Q: What are the two sequences?

A: The target is a type II toxin-antitoxin system RelE/ParE family toxin from Myxococcota: MKKPLRVDAEAEDEIARAIDRYEHEREGLGAEFWDELKTAMRTLEAPGPECGPVIGLPRELGVRRKLLIRFPYAIVFVEGDTFVRVISVMHGHRRPAYWNRRL

The starting design is a 77-residue minibinder: MSAREIMEELLKIFRLLRRASSPREVRIAARLLRRFVRKLDEDDDDDGFDATTITRIAFALFRKAVRQARRRLRRQR

This is the structural model for those sequences.
């Protein structure tokens, strides 16, 4: 059963910053990042077992992540009863606690 | 139109903003963004997720780029 996504405003800002960074690196790379990110986010409407927990957080919080393939980013989300909440799109070397207040 | 193609068109407007050499050019880029976003709303009733998400990201990109352009233009005086 598929659930709609709800993307937090701070996650949208993180996405925008990533797109901007990749466009500075190479014209068109931001669109490639967006394409992979959108595809990955679509899978979160029915998240599978490959979306493991975020290391360093209590499992009771229910915070999971999906890794992108080409880009060192993870989609950090919580699956609710009626929707999936995307709380961060995080670079792979960021400390996992920086968005803890956003829970 | 695919999500990639939509993002590519948005990034063309974003590049105009990054290269703006005056406040007038910043306003032109803003006007182009608003027109593009309005056109997206008119063309796609079927899947609001893609259009809504793209619109929110476009405005986040736009706000950031305007701040950067204003800082850049202030320093060049």
């Amino acid at each position: 059963m598929k659930k709609p996504l709800r993307v937090d405003a701070e996650a949208e800002d993180e996405i925008a910053r990533a797109i901007d960074r990749y466009e500075h690196e190479r014209e068109g790379l931001g669109a490639e990042f967006w394409d992979e990110l959108k595809t990955a986010m679509r899978t979160l409407e029915a998240p599978g077992p490959e979306c493991g927990p975020v290391i360093g957080l209590p499992r009771e919080l229910g915070v999971r992540r999906k890794l992108l393939i080409r880009f060192p980013y993870a989609i950090v989300f919580v699956e609710g009863d009626t929707f999936v909440r995307v709380i961060s799109v995080m670079h792979g070397h960021r400390r996992p606690a920086y968005w803890n207040r956003r829970l | 139109m695919s999500a990639r193609e939509i993002m590519e068109e948005l990034l063309k407007i974003f590049r105009l903003l990054r290269r703006a050499s005056s406040p007038r050019e910043v306003r032109i880029a803003a006007r182009l963004l608003r027109r593009f976003v309005r056109k997206l709303d008119e063309d796609d009733d079927d899947d609001g997720f893609d259009a809504t998400t793209i619109t929110r990201i476009a405005f986040a990109l736009f706000r950031k780029a305007v701040r950067q352009a204003r800082r850049r233009l202030r320093r060049q005086r």

Q: What does the site look like?

A: It is mostly helical. The target's Ile15, Ala16, Ile19, Ala31, Trp34 and Met41 offer a nonpolar surface, bordered by acids such as Glu12, Asp13, Asp20 and Glu23, and by the basic Lys38 and Arg42. The binder covers it with helices 1 and 3. All structures and outcomes here are computed by structure prediction, and none is measured.

Q: Is the alanine 3 to serine mutant predicted to bind worse than the starting design?

A: No, better. In helix 1, Ala3 only rests against the target's Lys38. Serine keeps that contact and adds hydrogen bonding to the target's Trp34, so it probably helps by supplying a polar group with little extra bulk. This mutant becomes the incumbent, the best design so far.

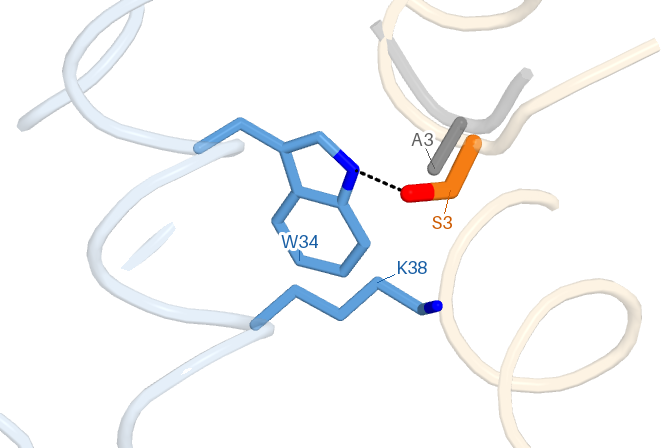
Alanine 3 to serine beside the target's Trp34 and Lys38, with the old side chain gray, the new one orange and target residues blue. Here and below, any dashes link polar atoms that lie close in one sampled model; a bond that most other predictions lack is treated as absent in the text.

Q: Describe the change in predicted affinity from methionine 7 to glutamate.

A: It falls sharply. Met7, in helix 1, lies against the target's Ile19, Ala31 and Trp34. The mutant cannot be placed reliably on the target, so its contacts are unknown, but burying a charge among those nonpolar groups is likely to be costly. Met7 stays.

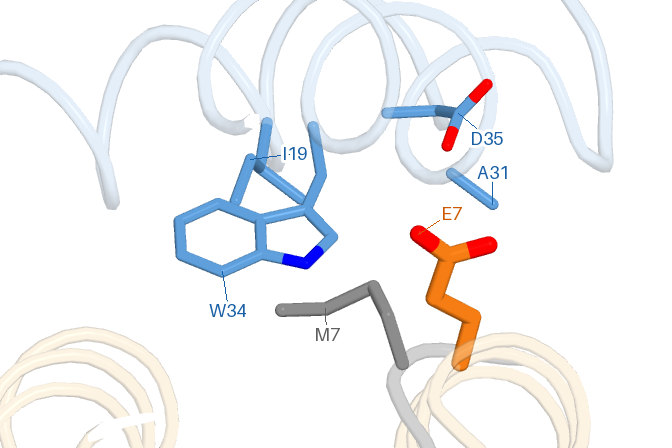
Methionine 7 to glutamate, laid onto the earlier pose, with the target's Ile19, Ala31, Trp34 and Asp35.

Q: Tell me what serine 3 to isoleucine does to predicted affinity.

A: It lowers it greatly, and no dependable complex emerges. Isoleucine lacks the hydroxyl that serine offers the target's Trp34. Since alanine also lacks it and still docks, the larger problem is probably branched bulk in the space by Trp34 and Lys38. Ser3 stays.

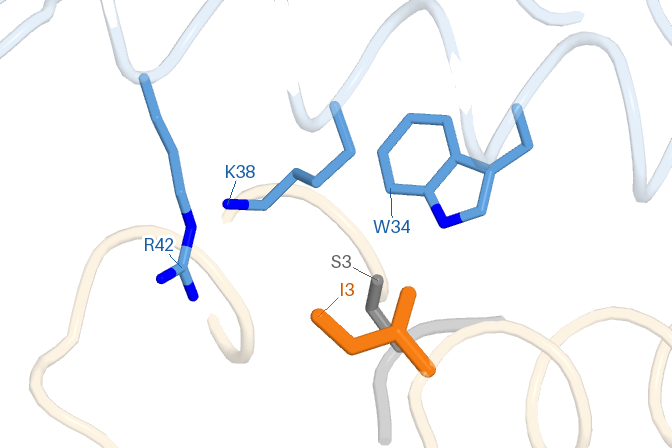
Serine 3 to isoleucine near the target's Trp34, Lys38 and Arg42.

Q: Take arginine 4 to methionine, arginine 19 to glutamine and lysine 64 to glutamate together. Pick the word for predicted binding: stronger or weaker?

A: Weaker, by a wide margin. The binder's Arg4 and Arg19, in helix 1, and Lys64, in helix 3, form salt bridges with the target's Asp35, Glu27 and Asp20, respectively. Met4 lies along Ala31, Glu32 and Asp35, but Gln19 and Glu64 find no lasting partner, and the binder's Leu61 loses Asp20. Removing positive charge opposite acids plausibly explains the drop, though no single mutation can be blamed. None is kept.

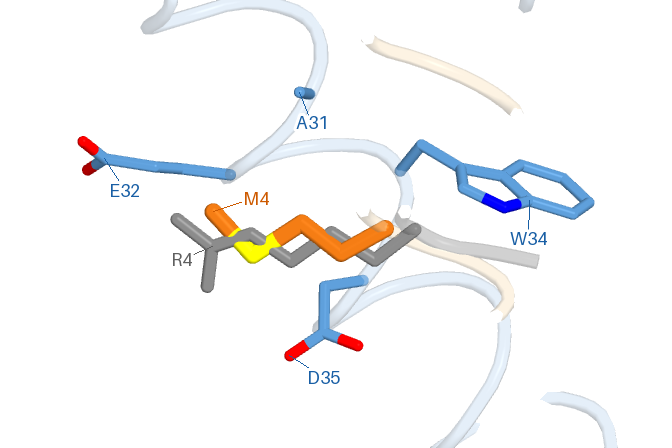
Arginine 4 to methionine with the target's Ala31, Glu32, Trp34 and Asp35.

Q: Is the aspartate 50 to glutamate mutant a weaker or stronger partner for the target?

A: Much stronger, the prediction suggests. Asp50, in helix 3, forms a salt bridge with the target's Lys38. Glutamate pairs with Arg42 instead and lies against Trp34, Lys38 and Arg42. The binder's Phe49 also gains contact with Arg42, and Ile57 with the target's Ile19, while Ser3 loses Lys38. The extra methylene seems to let the same charge sit more comfortably. This is the new incumbent.

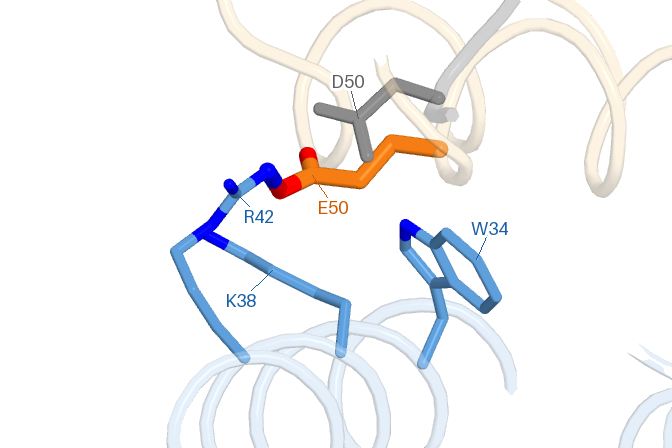
Aspartate 50 to glutamate among the target's Trp34, Lys38 and Arg42.

Q: Is the leucine 11 to threonine mutant predicted to bind worse than the incumbent?

A: Yes, far worse. Leu11 reaches from helix 1 to the target's Ile19, Glu23, Gly30 and Ala31. With threonine, the binder's position becomes uncertain. A shorter, more polar side chain presumably cannot fill the space over the small glycine and alanine. Leu11 remains.

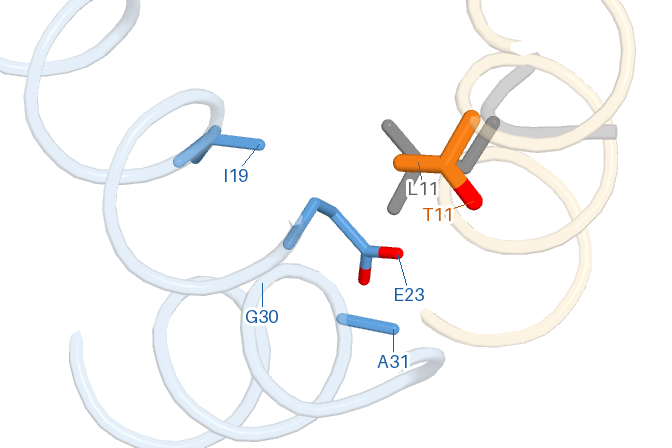
Leucine 11 to threonine facing the target's Ile19, Glu23, Gly30 and Ala31.

Q: How does predicted affinity change with phenylalanine 14 to asparagine?

A: It holds about steady. Phe14, in helix 1, only grazes the target's Asp20 and Glu23, and asparagine just brushes Asp20. The ring apparently contributes little at this acidic edge. The incumbent is unchanged.

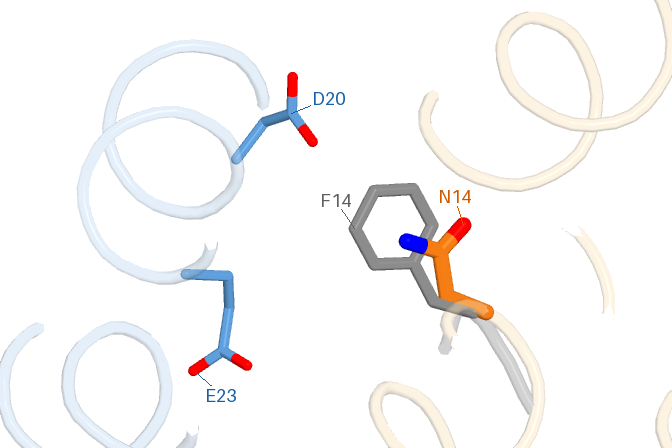
Phenylalanine 14 to asparagine near the target's Asp20 and Glu23.

Q: Tell me what methionine 7 to glutamine does to predicted affinity.

A: It lowers it steeply, again leaving no trustworthy arrangement of the pair. Glutamine is neutral and close to methionine in size, so charge alone is unlikely to explain the glutamate result. The target's Ile19, Ala31 and Trp34 seem to need a nonpolar partner, and Met7 is retained.

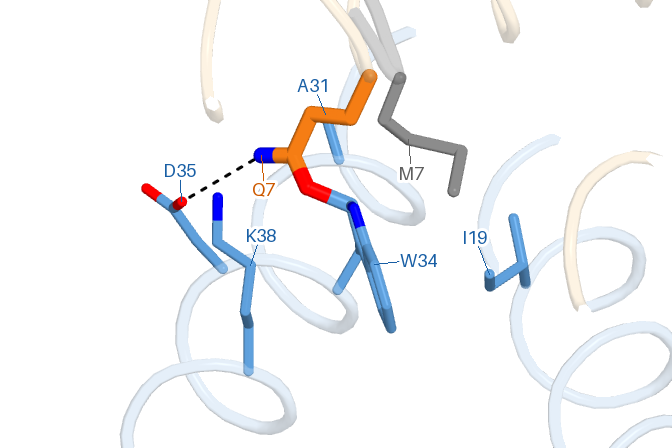
Methionine 7 to glutamine with the target's Ile19, Ala31, Trp34, Asp35 and Lys38.

Q: Combine isoleucine 54 to leucine, isoleucine 57 to valine and alanine 60 to arginine. Is predicted binding stronger or weaker?

A: Stronger. All three sit in helix 3. Leu54 keeps the contact with the target's Trp34. Val57 holds Ile15 and Ala16, gives up Ile19 and Trp34, and picks up Glu12. Where Ala60 hardly reaches Asp13 and Ala16, Arg60 lies against both, forms salt bridges with Glu12 and Asp13, and hydrogen bonds to the backbone of Ala9.

Elsewhere, the binder's Ser3 loses its backbone hydrogen bond to Trp34, and Glu50 fits less closely against Trp34 and Arg42. Arginine's new interactions are a tempting explanation for the gain, but no mutant isolates them. All three mutations enter the incumbent.

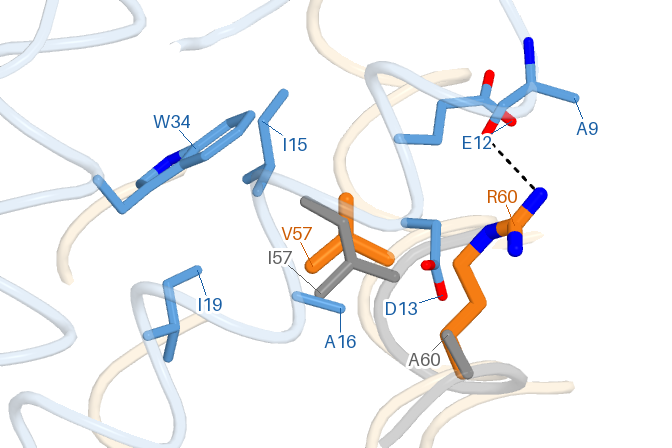
Isoleucine 57 to valine and alanine 60 to arginine, with target residues including Ala9, Glu12, Asp13, Ile15 and Ala16.

Q: Does leucine 61 to valine make a weaker or stronger partner?

A: Weaker, according to the prediction. From helix 3, Leu61 spans the target's Ala16, Ile19 and Asp20, whereas valine reaches only Ala16. The binder's Arg60 also loses its hydrogen bond to Ala9. Valine is still nonpolar, so reach is probably what it lacks. Leu61 stays.

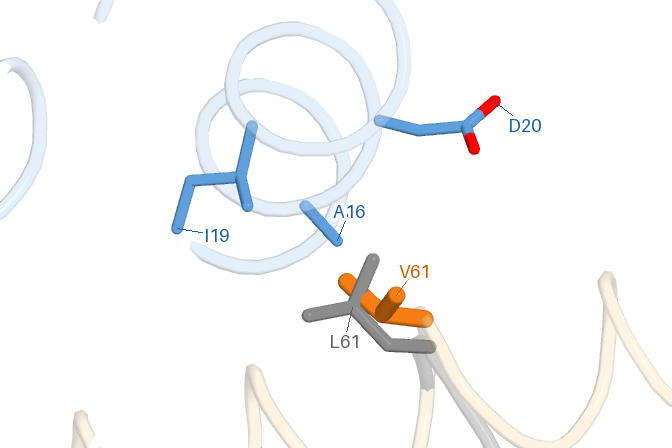
Leucine 61 to valine opposite the target's Ala16, Ile19 and Asp20.

Q: Is the glutamine 68 to arginine mutant expected to bind worse than the incumbent?

A: No, they're comparable. Gln68, further along helix 3, has no consistent partner, while arginine forms a salt bridge with the target's Asp20. That may add little because the binder's Lys64 already pairs with this acid. The mutation is not adopted.

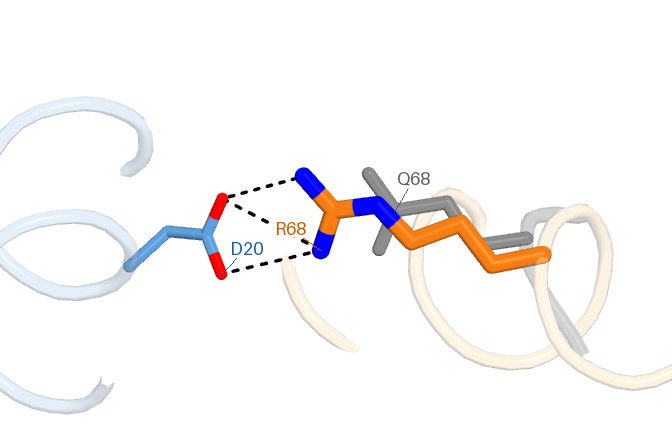
Glutamine 68 to arginine beside the target's Asp20.

Q: Describe the change in predicted affinity from arginine 4 to lysine.

A: There is essentially none. Lysine still touches the target's Asp35 but loses the salt bridge. That particular pairing looks dispensable, at least while the positive charge remains nearby. The incumbent keeps Arg4.

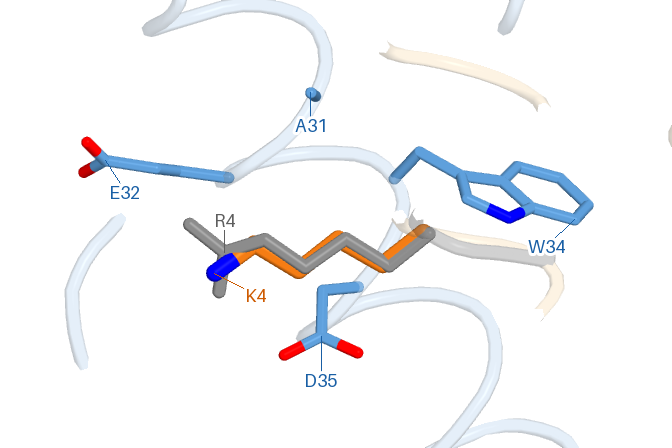
Arginine 4 to lysine near the target's Ala31, Glu32, Trp34 and Asp35.

Q: Tell me what leucine 16 to glutamate does to predicted affinity.

A: It leaves it about unchanged. Neither side chain at this position in the binder's helix 1 makes sustained contact with the target, which is probably why so large a chemical change is tolerated. Leu16 stays.

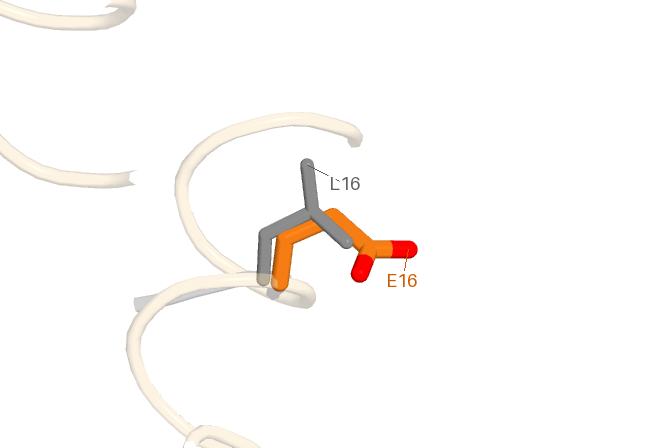
Leucine 16 to glutamate, with no target residue close enough to be drawn.

Q: Pick the word for the predicted binding of threonine 53 to leucine: stronger or weaker?

A: Neither; about equal. Thr53, in helix 3, touches the target's Trp34. Leucine extends to Val7, Ile15 and Met41 as well, while the binder's Val57 loses Glu12. The broader nonpolar contact looks helpful, and the contacts do not explain why no gain follows. Thr53 remains.

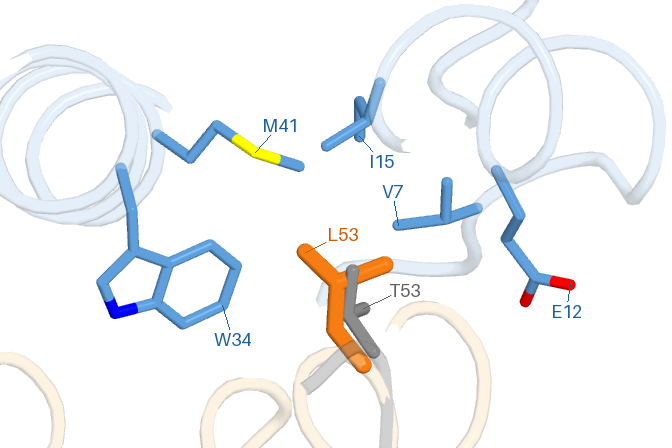
Threonine 53 to leucine among the target's Val7, Glu12, Ile15, Trp34 and Met41.

Q: With methionine 7 to phenylalanine, phenylalanine 14 to tyrosine and phenylalanine 49 to valine, is the binder a weaker or stronger partner?

A: Much weaker, as modelled. Phe7 meets the same target residues as methionine, and Tyr14 adds a hydrogen bond to the target's Asp20, which the binder's Lys64 also approaches more closely. But in helix 3, Phe49 covers the target's Leu5, Met41 and Arg42, and valine retains only Leu5.

Along helix 1, Ser3 also loosens against the target's Trp34, Arg4 against Asp35 and Leu11 against Ile19. A rigid ring at 7 may shift that helix, and valine at 49 may leave a gap, but the effects cannot be separated. The incumbent stands.

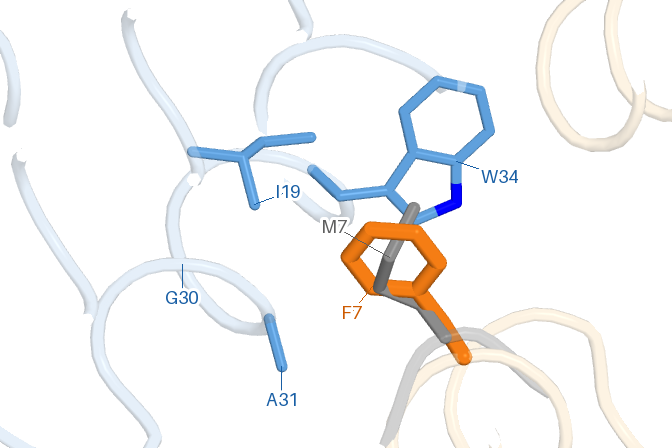
Methionine 7 to phenylalanine against the target's Ile19, Gly30, Ala31 and Trp34.

Q: Is the mutant with arginine 56 to histidine, valine 57 to asparagine and arginine 60 to valine predicted to bind worse than the incumbent?

A: Yes, much worse, with no reliable docking. These helix 3 mutations remove Arg56, which pairs with the target's Glu12, and Arg60, which pairs with Glu12 and Asp13. They also put a polar amide where Val57 meets Ile15 and Ala16. Lost charge pairing and lost nonpolar contact could both contribute, in unknown shares. None is carried forward.

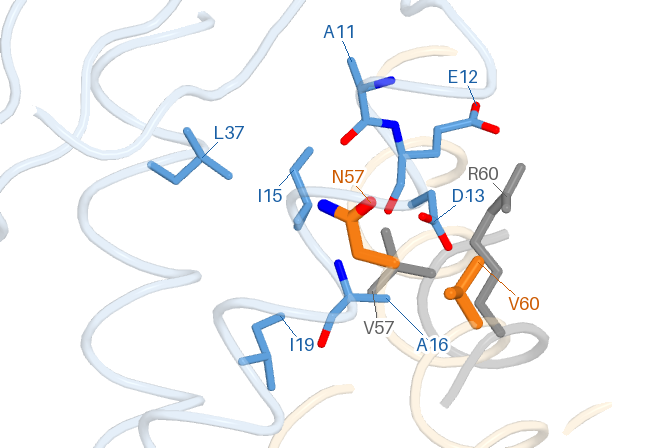
Arginine 60 to valine and valine 57 to asparagine, laid onto the earlier pose, with target residues including Glu12, Asp13, Ile15 and Ala16.

Q: Which design is best overall?

A: The one combining alanine 3 to serine, aspartate 50 to glutamate, isoleucine 54 to leucine, isoleucine 57 to valine and alanine 60 to arginine. It is predicted to bind far better than the start, and its interface is modelled with confidence.

Its sequence is: MSSREIMEELLKIFRLLRRASSPREVRIAARLLRRFVRKLDEDDDDDGFEATTLTRVAFRLFRKAVRQARRRLRRQR

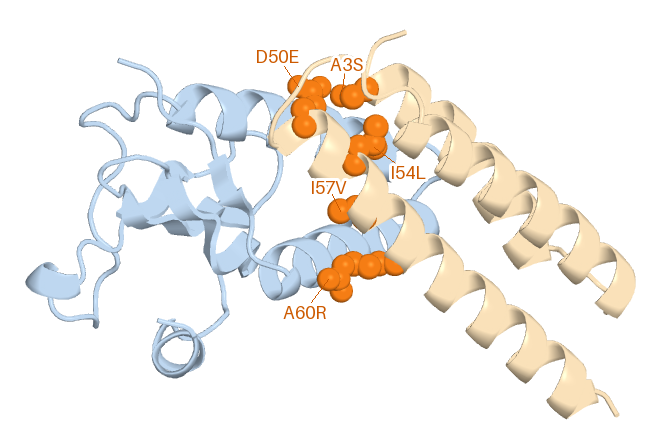
The whole final complex, with the target pale blue, the binder pale orange and side chains that differ from the start as orange spheres.

Q: What does this target want from a binder?

A: The predictions favor a nonpolar center, with the binder's Met7, Leu11 and Leu61 gathered around the target's Ile19. Beside the target's Trp34, they favor a small serine at binder position 3, and glutamate over aspartate at 50, within reach of the target's Arg42.

Evidence from combined mutations is less direct. It supports keeping the binder's Phe49, nonpolar residues at 54 and 57, and positive charges facing the target's acids, notably Arg56 and Arg60 by Glu12 and Asp13, and Lys64 by Asp20.

The predictions argue against polar residues at binder positions 7 and 11, branched bulk at 3, a shorter side chain at 61, and stripping several positive charges at once. Positions 14, 16, 53 and 68 tolerate the single changes tried, and added contacts at 53 or 68 bring no clear predicted gain.